Target, a DUF2254 domain-containing protein from Sphingomonas: MDEDLYHAKRMEMIGGFFQVVLLASETEIDGERHAYINSTLAVDAIEHLLAAIIESSPHIKTRKDIRAITEMFEKRLRLGIEHLRQEFDRTGRRPFPVINAN

Starting antibody Fv, numbered sequentially along each chain: VH: QVQLQESGGGLVQPRGSLKLSCAASGFKFSNIQMNWVRQAPGKGLEWVARIDNYANNYATYYADSVRDRFTISRDDSQSMLYLQMNNLKTEDTGIYYCVRDSLAPNFDYWGQGTTLTVSS VL: DIQLTQSPSSLAVSAGEKVTMNCKSSQNYYDPWYLPMFFAWYRQKPGQSPKLLIYWNSRLASGVPDRFTGSGSGTDFTLTISSVQAEDLAVYYCKQYGRDLTFGGGTKLEIK

Modelled complex:
């Protein structure tokens, strides 16, 4: 796949996933739209999707293969969370308009 | 219904000061991020400043063009938004809009605007 | 800083025609920790404040007629008006909300 095409499709998918979460979280109160993110539900749904995608990979066949990829994801996720926190704190902008549900 | 009404615009000399106000009604003001957006004559829109709600410690953010000269503030008990503008320059001339930054959608309600003219 | 470039800067069409206008972001999308950009479209009629038309790239704001459509992907976004009406005489602005908050320069739409 051409490098520019890959990144264009990656941006499209990322935007689409975020949009699905936002639309699933949107509600109407007194004629106004709001979004209240249920992070437990969103993470549960994303984990199910990720597991299904990884399971269909021809490169993931054994328990050792599963362990190797999940260890890689743990490390990358930790770095991603830390990076996003730094950027959100610096800019004051977050892609999810989250309010405490309680 | 949501209403936003700006006031306090006028004619000011360069290096002068002016404070804009915005009265908000029709929503729970204390939960909402608020912004100022300006528009120079015959030009496009420019974001100026934002102030977060109480839950985010009223954090403030500024465009580079106004940093250290403008101060955004709010009074949740009176549902008021303010913009203190100091050391004004001719390029600050324009219409200033009070803008609600709803959680969904963003920038969904705008006031009518108040005009600032900075001229010698 | 992220810049939004709108095109065309102005256009004139007859009522009933289809109009397409574009907004292009300067965002670098090769960043492995790229934050998604959400685009919004605003209409500013002469002498009035801007009004939200489209948010989250393609979601129609309340009370906005369905002749307005937002679309696009990556760094290129489009506002389409399927059958322009006289009341659509305005300047249209795109805005991004993500890592930066910036507006495009506007597209002026005139009705012949």
């Amino acid at each position: 796949m051409d490098e520019d095409l890959y990144h264009a499709k990656r941006m499209e998918m990322i935007g689409g996933f975020f949009q699905v979460v936002l639309l699933a979280s949107e509600t109407e109160i007194d004629g106004e739209r709001h979004a209240y993110i249920n992070s437990t539900l969103a993470v549960d749904a994303i984990e199910h999707l990720l597991a299904a995608i990884i399971e269909s990979s021809p490169h993931i066949k054994t328990r050792k293969d599963i362990r190797a990829i999940t260890e890689m994801f743990e490390k990358r996720l930790r770095l991603g969370i830390e990076h996003l926190r730094q950027e959100f704190d610096r800019t004051g902008r977050r892609p999810f308009p989250v309010i405490n549900a309680n | 219904q949501v209403q936003l009404q700006e006031s306090g615009g006028g004619l000011v000399q360069p290096r002068g000061s002016l404070k804009l106000s915005c009265a908000a009604s029709g929503f729970k003001f204390s939960n909402i991020q608020m912004n100022w957006v300006r528009q120079a004559p015959g030009k496009g829109l420019e974001w100026v400043a934002r102030i977060d709600n109480y839950a985010n410690n009223y954090a403030t953010y500024y465009a580079d063009s106004v940093r250290d000269r403008f101060t955004i503030s709010r009074d949740d008990s009176q549902s008021m938004l303010y913009l203190q503008m100091n050391n004004l320059k001719t390029e600050d001339t324009g219409i200033y809009y009070c803008v609600r930054d709803s959680l969904a959608p963003n920038f969904d309600y705008w006031g009518q605007g108040t005009t600032l003219t900075v001229s010698s | 800083d992220i810049q939004l470039t709108q095109s065309p800067s102005s256009l004139a069409v007859s009522a009933g025609e289809k109009v397409t206008m574009n907004c292009k972001s300067s965002q670098n999308y090769y960043d492995p920790w790229y934050l998604p950009m959400f685009f919004a479209w605003y209409r500013q009629k002469p002498g009035q404040s801007p009004k939200l038309l489209i948010y989250w790239n393609s979601r129609l704001a309340s009370g906005v007629p369905d002749r307005f459509t937002g679309s696009g992907s990556g760094t290129d976004f489009t506002l389409t008006i399927s059958s322009v009406q006289a009341e659509d005489l305005a300047v249209y602005y795109c805005k991004q909300y993500g890592r930066d908050l910036t507006f495009g320069g506007g597209t002026k739409l005139e009705i012949k």

All structures and outcomes below are computed predictions, and none has been tested experimentally.

## Variant 1: VL Y55D

Framework residue VL Y55 hydrogen-bonds to target E26 and R33. Bearing Y55D, the binder is predicted to bind far less strongly, and the starting design is kept. No reliable complex emerges. Aspartate is probably too short to bridge both partners, and E26 may repel it.

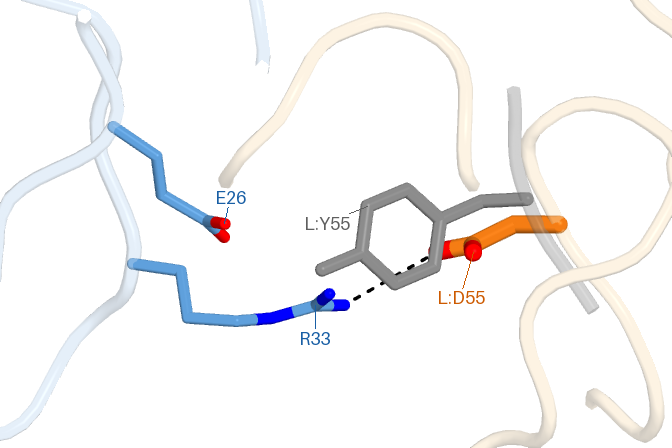
VL Y55D with target E26 and R33, showing the old side chain in gray, the new one in orange and target residues in blue. Each close-up shows one of several predicted models, with close polar atoms joined by dashes; only those that persist from model to model count as bonds in the text.

## Variant 2: VL W33Y

VL W33 rests against helical target residues G80 and H83. With W33Y, predicted affinity holds about steady, and the mutation is not retained. Tyrosine keeps both contacts, suggesting that either aromatic ring suffices. New contacts elsewhere, including VL Q27 with target M11, bring no clear benefit.

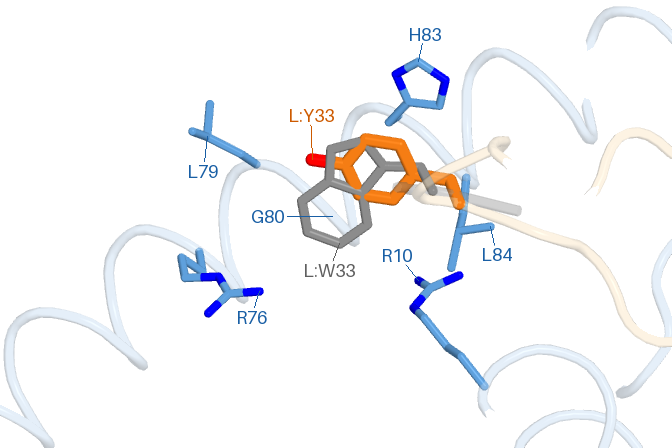
VL W33Y with target residues including G80, H83 and L84.

## Variant 3: VL Y29P

VL Y29, in CDR-L1, lies against target H7 and M11. Y29P strengthens predicted binding and gives the best design so far. Proline preserves both contacts, and the nearby VL D31 gains a backbone hydrogen bond to target R10, while a few contacts shift elsewhere. Proline restricts the backbone and may hold the loop in a suitable shape.

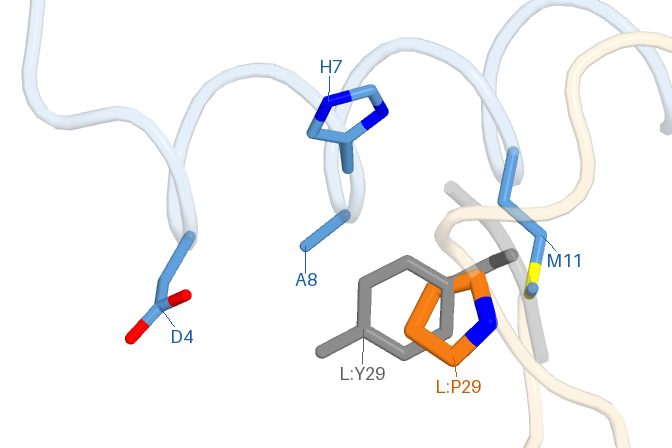
VL Y29P with target D4, H7, A8 and M11.

## Variant 4: VH L103I/VL N28I

VH L103, in CDR-H3, touches target R33 and H34, whereas VL N28, in CDR-L1, has no persistent contact. The L103I/N28I mutant should bind more avidly than the best design so far, and it is carried forward. VH I103 retains only H34, while VL I28 meets target H7, A8 and M11, taking over H7 from VL P29. Nonpolar coverage of this helix plausibly helps, although neither mutation is tested alone.

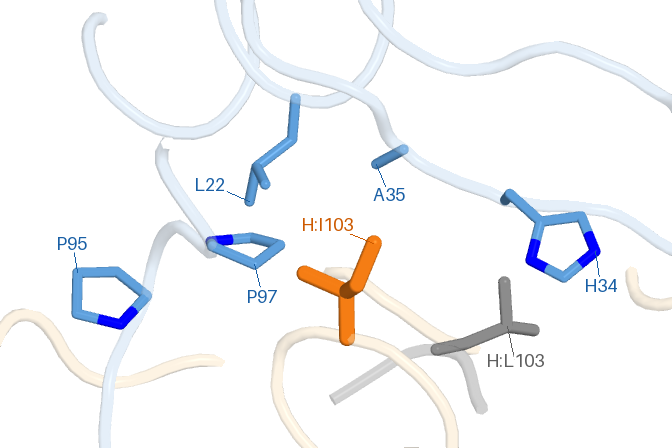
VH L103I with target residues including H34, A35 and P97, with the old binder laid onto the new pose.

## Variant 5: VL L35N/D100Q

VL L35 contacts target F88 and R93, and VL D100, in CDR-L3, only grazes R93. Carrying L35N/D100Q, the binder is expected to bind far less strongly, so the pair is dropped. N35 keeps only F88, and Q100 remains marginal. VL I28 loses target H7 and A8, and VL P29 loses M11. This loosening of CDR-L1 may matter, but the contacts do not show which mutation causes it.

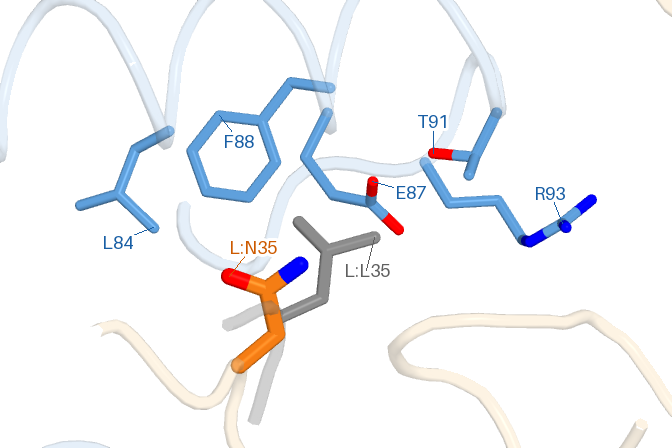
VL L35N with target residues including F88 and R93.

## Variant 6: VH I103T/VL N57Y

VH I103 sits against target H34, and framework residue VL N57 lightly brushes target Q19. When I103T/N57Y is introduced, predicted affinity falls sharply, and the pair is discarded. The binding geometry is uncertain. Threonine offers less nonpolar surface and tyrosine may crowd its neighbors, but the effects cannot be separated.

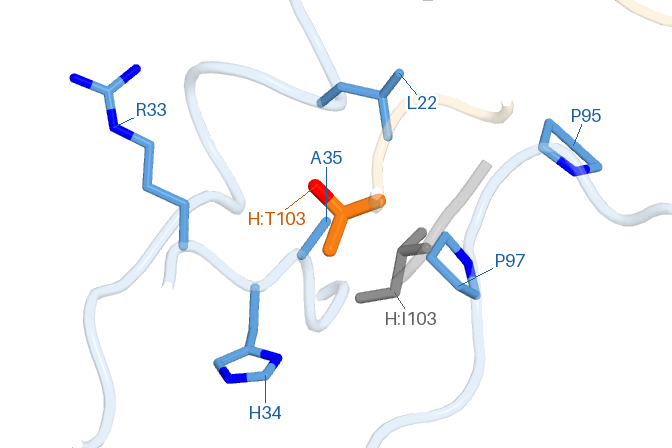
VH I103T with target residues including R33, H34 and A35.

## Variant 7: VH G26F

VH G26, in CDR-H1, makes only glancing contact with target E32. G26F leaves predicted binding essentially as is and is not kept. The phenylalanine finds no lasting partner, so this position probably lies outside the useful interface.

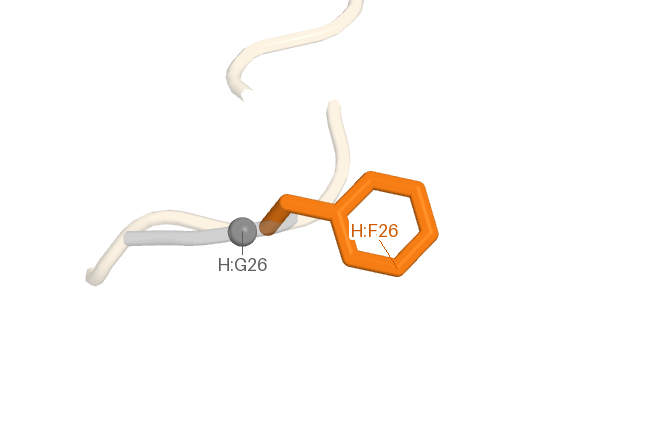
VH G26F, with no target residue close enough to be drawn.

## Variant 8: VH I103F/VL I28Y

VH I103 contacts target H34, and VL I28 covers target H7, A8 and M11. The I103F/I28Y mutant should bind much less avidly than the best design so far, which stands. It yields no dependable pose. Either aromatic ring may be too bulky for a site that accommodates isoleucine.

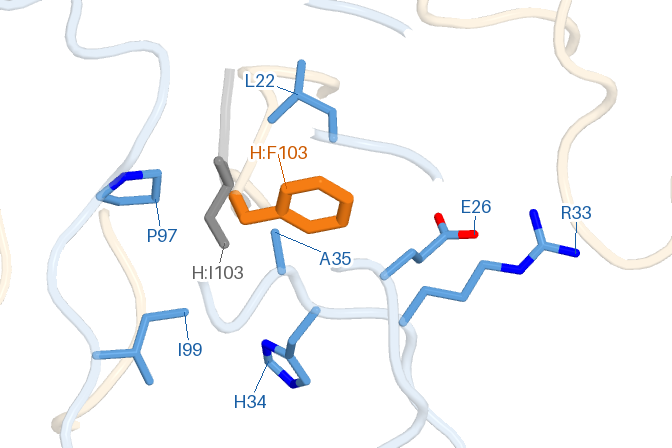
VH I103F with target residues including R33, H34 and P97.

## Variant 9: VL Y34W/R59K

VL Y34 touches target I14. VL R59 lies along target L23 and forms a salt bridge with E26, close to the like-charged R33. Bearing Y34W/R59K, the binder is predicted to bind far more weakly, and the pair is set aside. Its placement is unresolved. Lysine keeps the charge but may lack the reach of arginine, or tryptophan may not fit beside I14.

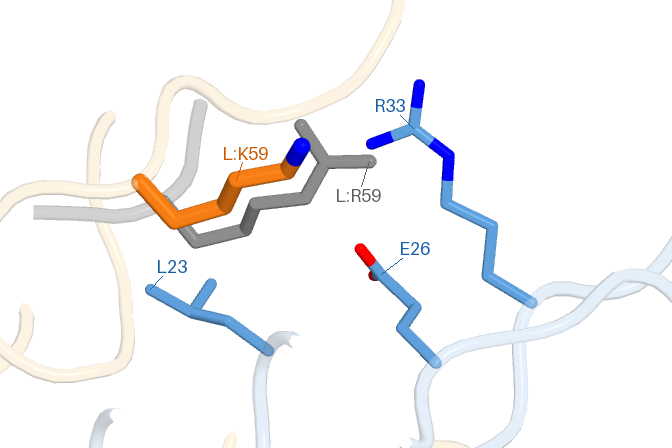
VL R59K with target L23, E26 and R33.

## Variant 10: VL L35N/Y97S

VL L35 contacts target F88 and R93, while VL Y97, in CDR-L3, lies against R93 and hydrogen-bonds to the R94 backbone. With L35N/Y97S, predicted affinity rises, making this the best design so far. N35 keeps F88 and gains a hydrogen bond to the R93 backbone, while S97 has little contact left. L35N also appears in variant 5, so its value seems to depend on context. The smaller serine may let the target loop settle against the asparagine.

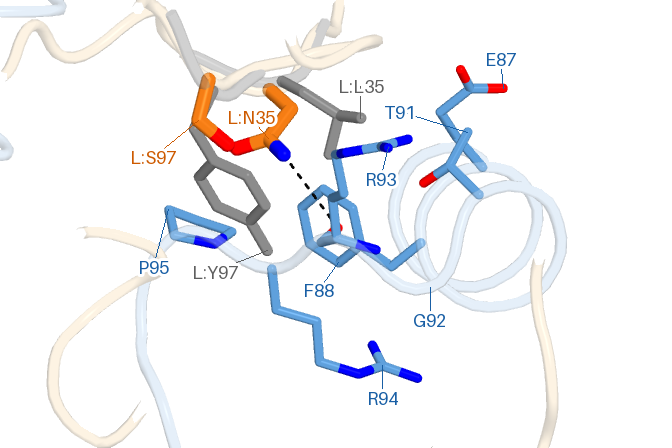
VL L35N/Y97S with target residues including F88, R93 and R94.

## Variant 11: VH N31Q

VH N31, in CDR-H1, just reaches target N100. N31Q leaves modelled binding about the same and is not carried forward. The longer amide makes no stable contact, again suggesting that this loop contributes little.

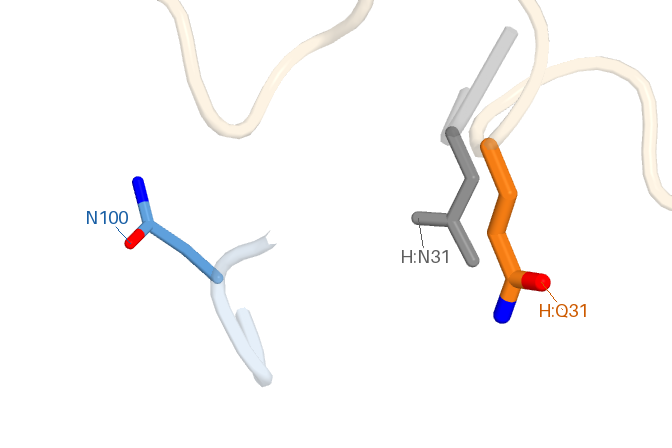
VH N31Q with target N100.

## Variant 12: VL N35K/R59H

VL N35 engages target F88 and the R93 backbone, and VL R59 engages target L23 and E26. The N35K/R59H mutant should bind far less avidly than the best design so far and is dropped. No credible complex is obtained. Histidine, short and mostly neutral, probably forfeits the salt bridge, while lysine brings positive charge near R93. Either could be responsible.

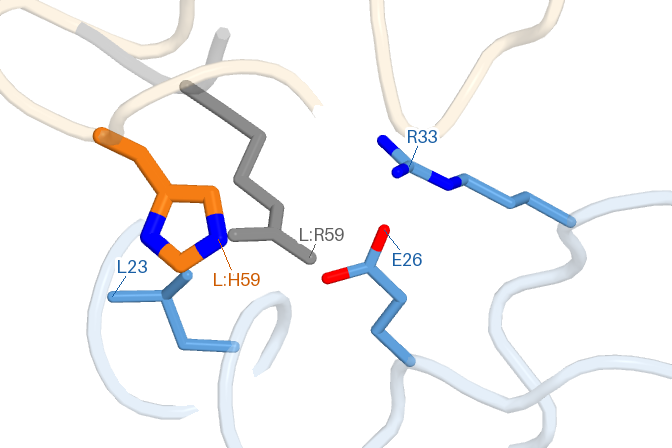
VL R59H with target L23, E26 and R33.

## Variant 13: VH R50V/VL L101P

VH R50, in CDR-H2, and VL L101, in CDR-L3, only skim target G92 and R93, respectively. With R50V/L101P, the binder is expected to bind much less strongly, and neither mutation is kept. The pose is uncertain. Such slight contacts do not explain the loss, which may reflect disturbed loop shape or VH–VL pairing.

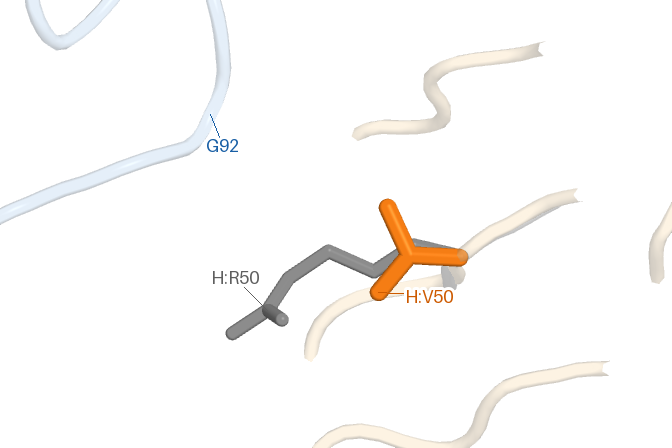
VH R50V with target G92, with the variant laid onto the earlier design's pose.

## Variant 14: VH R100M/VL N35D

VH R100, in CDR-H3, forms a salt bridge with target E32, and VL N35 contacts target F88 and the R93 backbone. On introducing R100M/N35D, computed affinity falls steeply, and the pair is discarded. No well-defined complex results. Methionine cannot form the salt bridge, and aspartate lacks the side-chain hydrogen-bond donor of asparagine, so both may contribute.

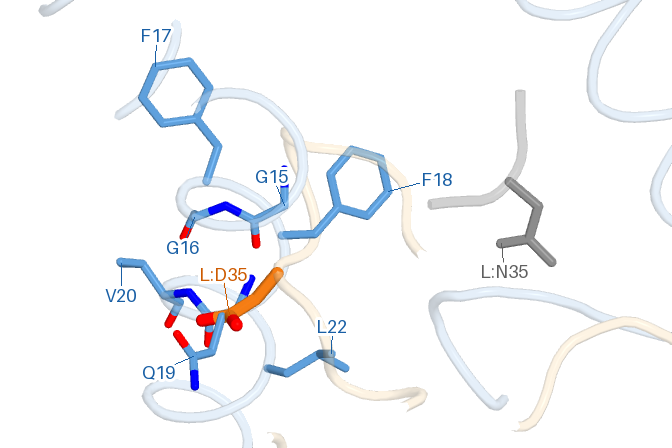
VL N35D with target residues including G15, F18 and Q19, with the variant laid onto the earlier design's pose.

## Variant 15: VL P29L/P36I

VL P29 touches target M11, and VL P36 lies against target F18 and P95. P29L/P36I greatly weakens predicted binding and is not retained. The binder cannot be placed reliably. Both replacements are nonpolar, so altered backbone shape or added bulk is a plausible cause, though neither is isolated.

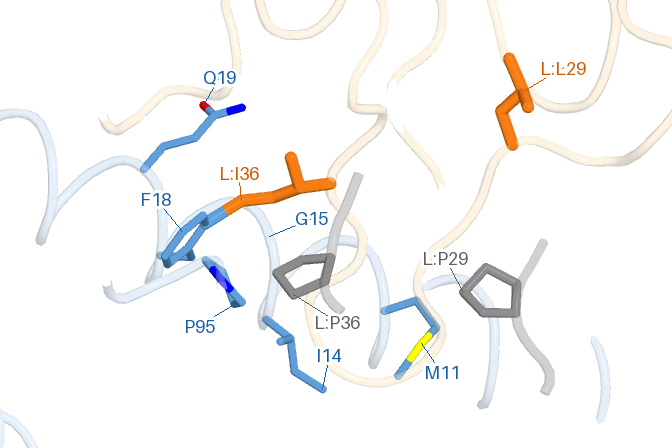
VL P29L/P36I with target residues including M11, F18 and P95.

## Final design and target preferences

The best design overall is variant 10, which combines VH L103I with VL N28I/Y29P/L35N/Y97S. It has a confidently modelled interface and is predicted to bind far better than the starting design.

Final sequence: VH: QVQLQESGGGLVQPRGSLKLSCAASGFKFSNIQMNWVRQAPGKGLEWVARIDNYANNYATYYADSVRDRFTISRDDSQSMLYLQMNNLKTEDTGIYYCVRDSIAPNFDYWGQGTTLTVSS VL: DIQLTQSPSSLAVSAGEKVTMNCKSSQIPYDPWYNPMFFAWYRQKPGQSPKLLIYWNSRLASGVPDRFTGSGSGTDFTLTISSVQAEDLAVYYCKQSGRDLTFGGGTKLEIK

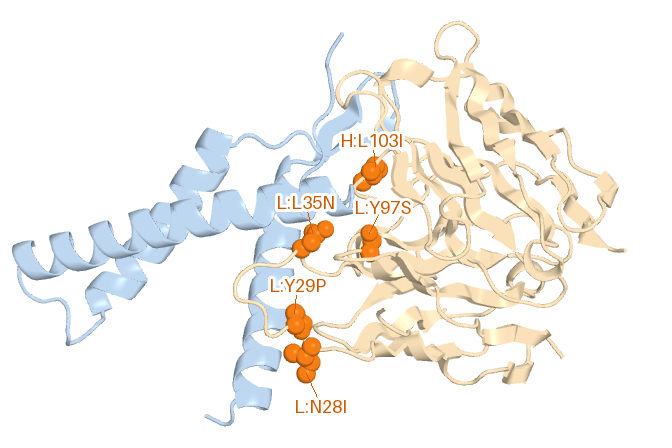
The final complex, with the target in pale blue, the binder in pale orange and side chains that differ from the start as orange spheres.

The predictions favor an interface carried mainly by VL. Compact nonpolar residues, VL I28 and P29, suit target H7, A8 and M11. VL P36, F38 and W56 provide nonpolar cover for the helix bearing F18, L22 and L23, and either tryptophan or tyrosine at VL 33 suits target G80 and H83.

The favored polar contacts are VL Y55 with target E26 and R33, VL R59 with E26, and VH R100 with E32. A neutral amide at VL 35, accompanied by serine at VL 97, suits the target R93 backbone.

The predictions argue against aspartate at VL 55. On the weaker evidence of paired mutations, they also disfavor replacing VL R59, VH R100 or the prolines at VL 29 and 36, placing charge at VL 35, and adding aromatic bulk at VL 28 or VH 103. The mutations tried in CDR-H1 offer no predicted gain.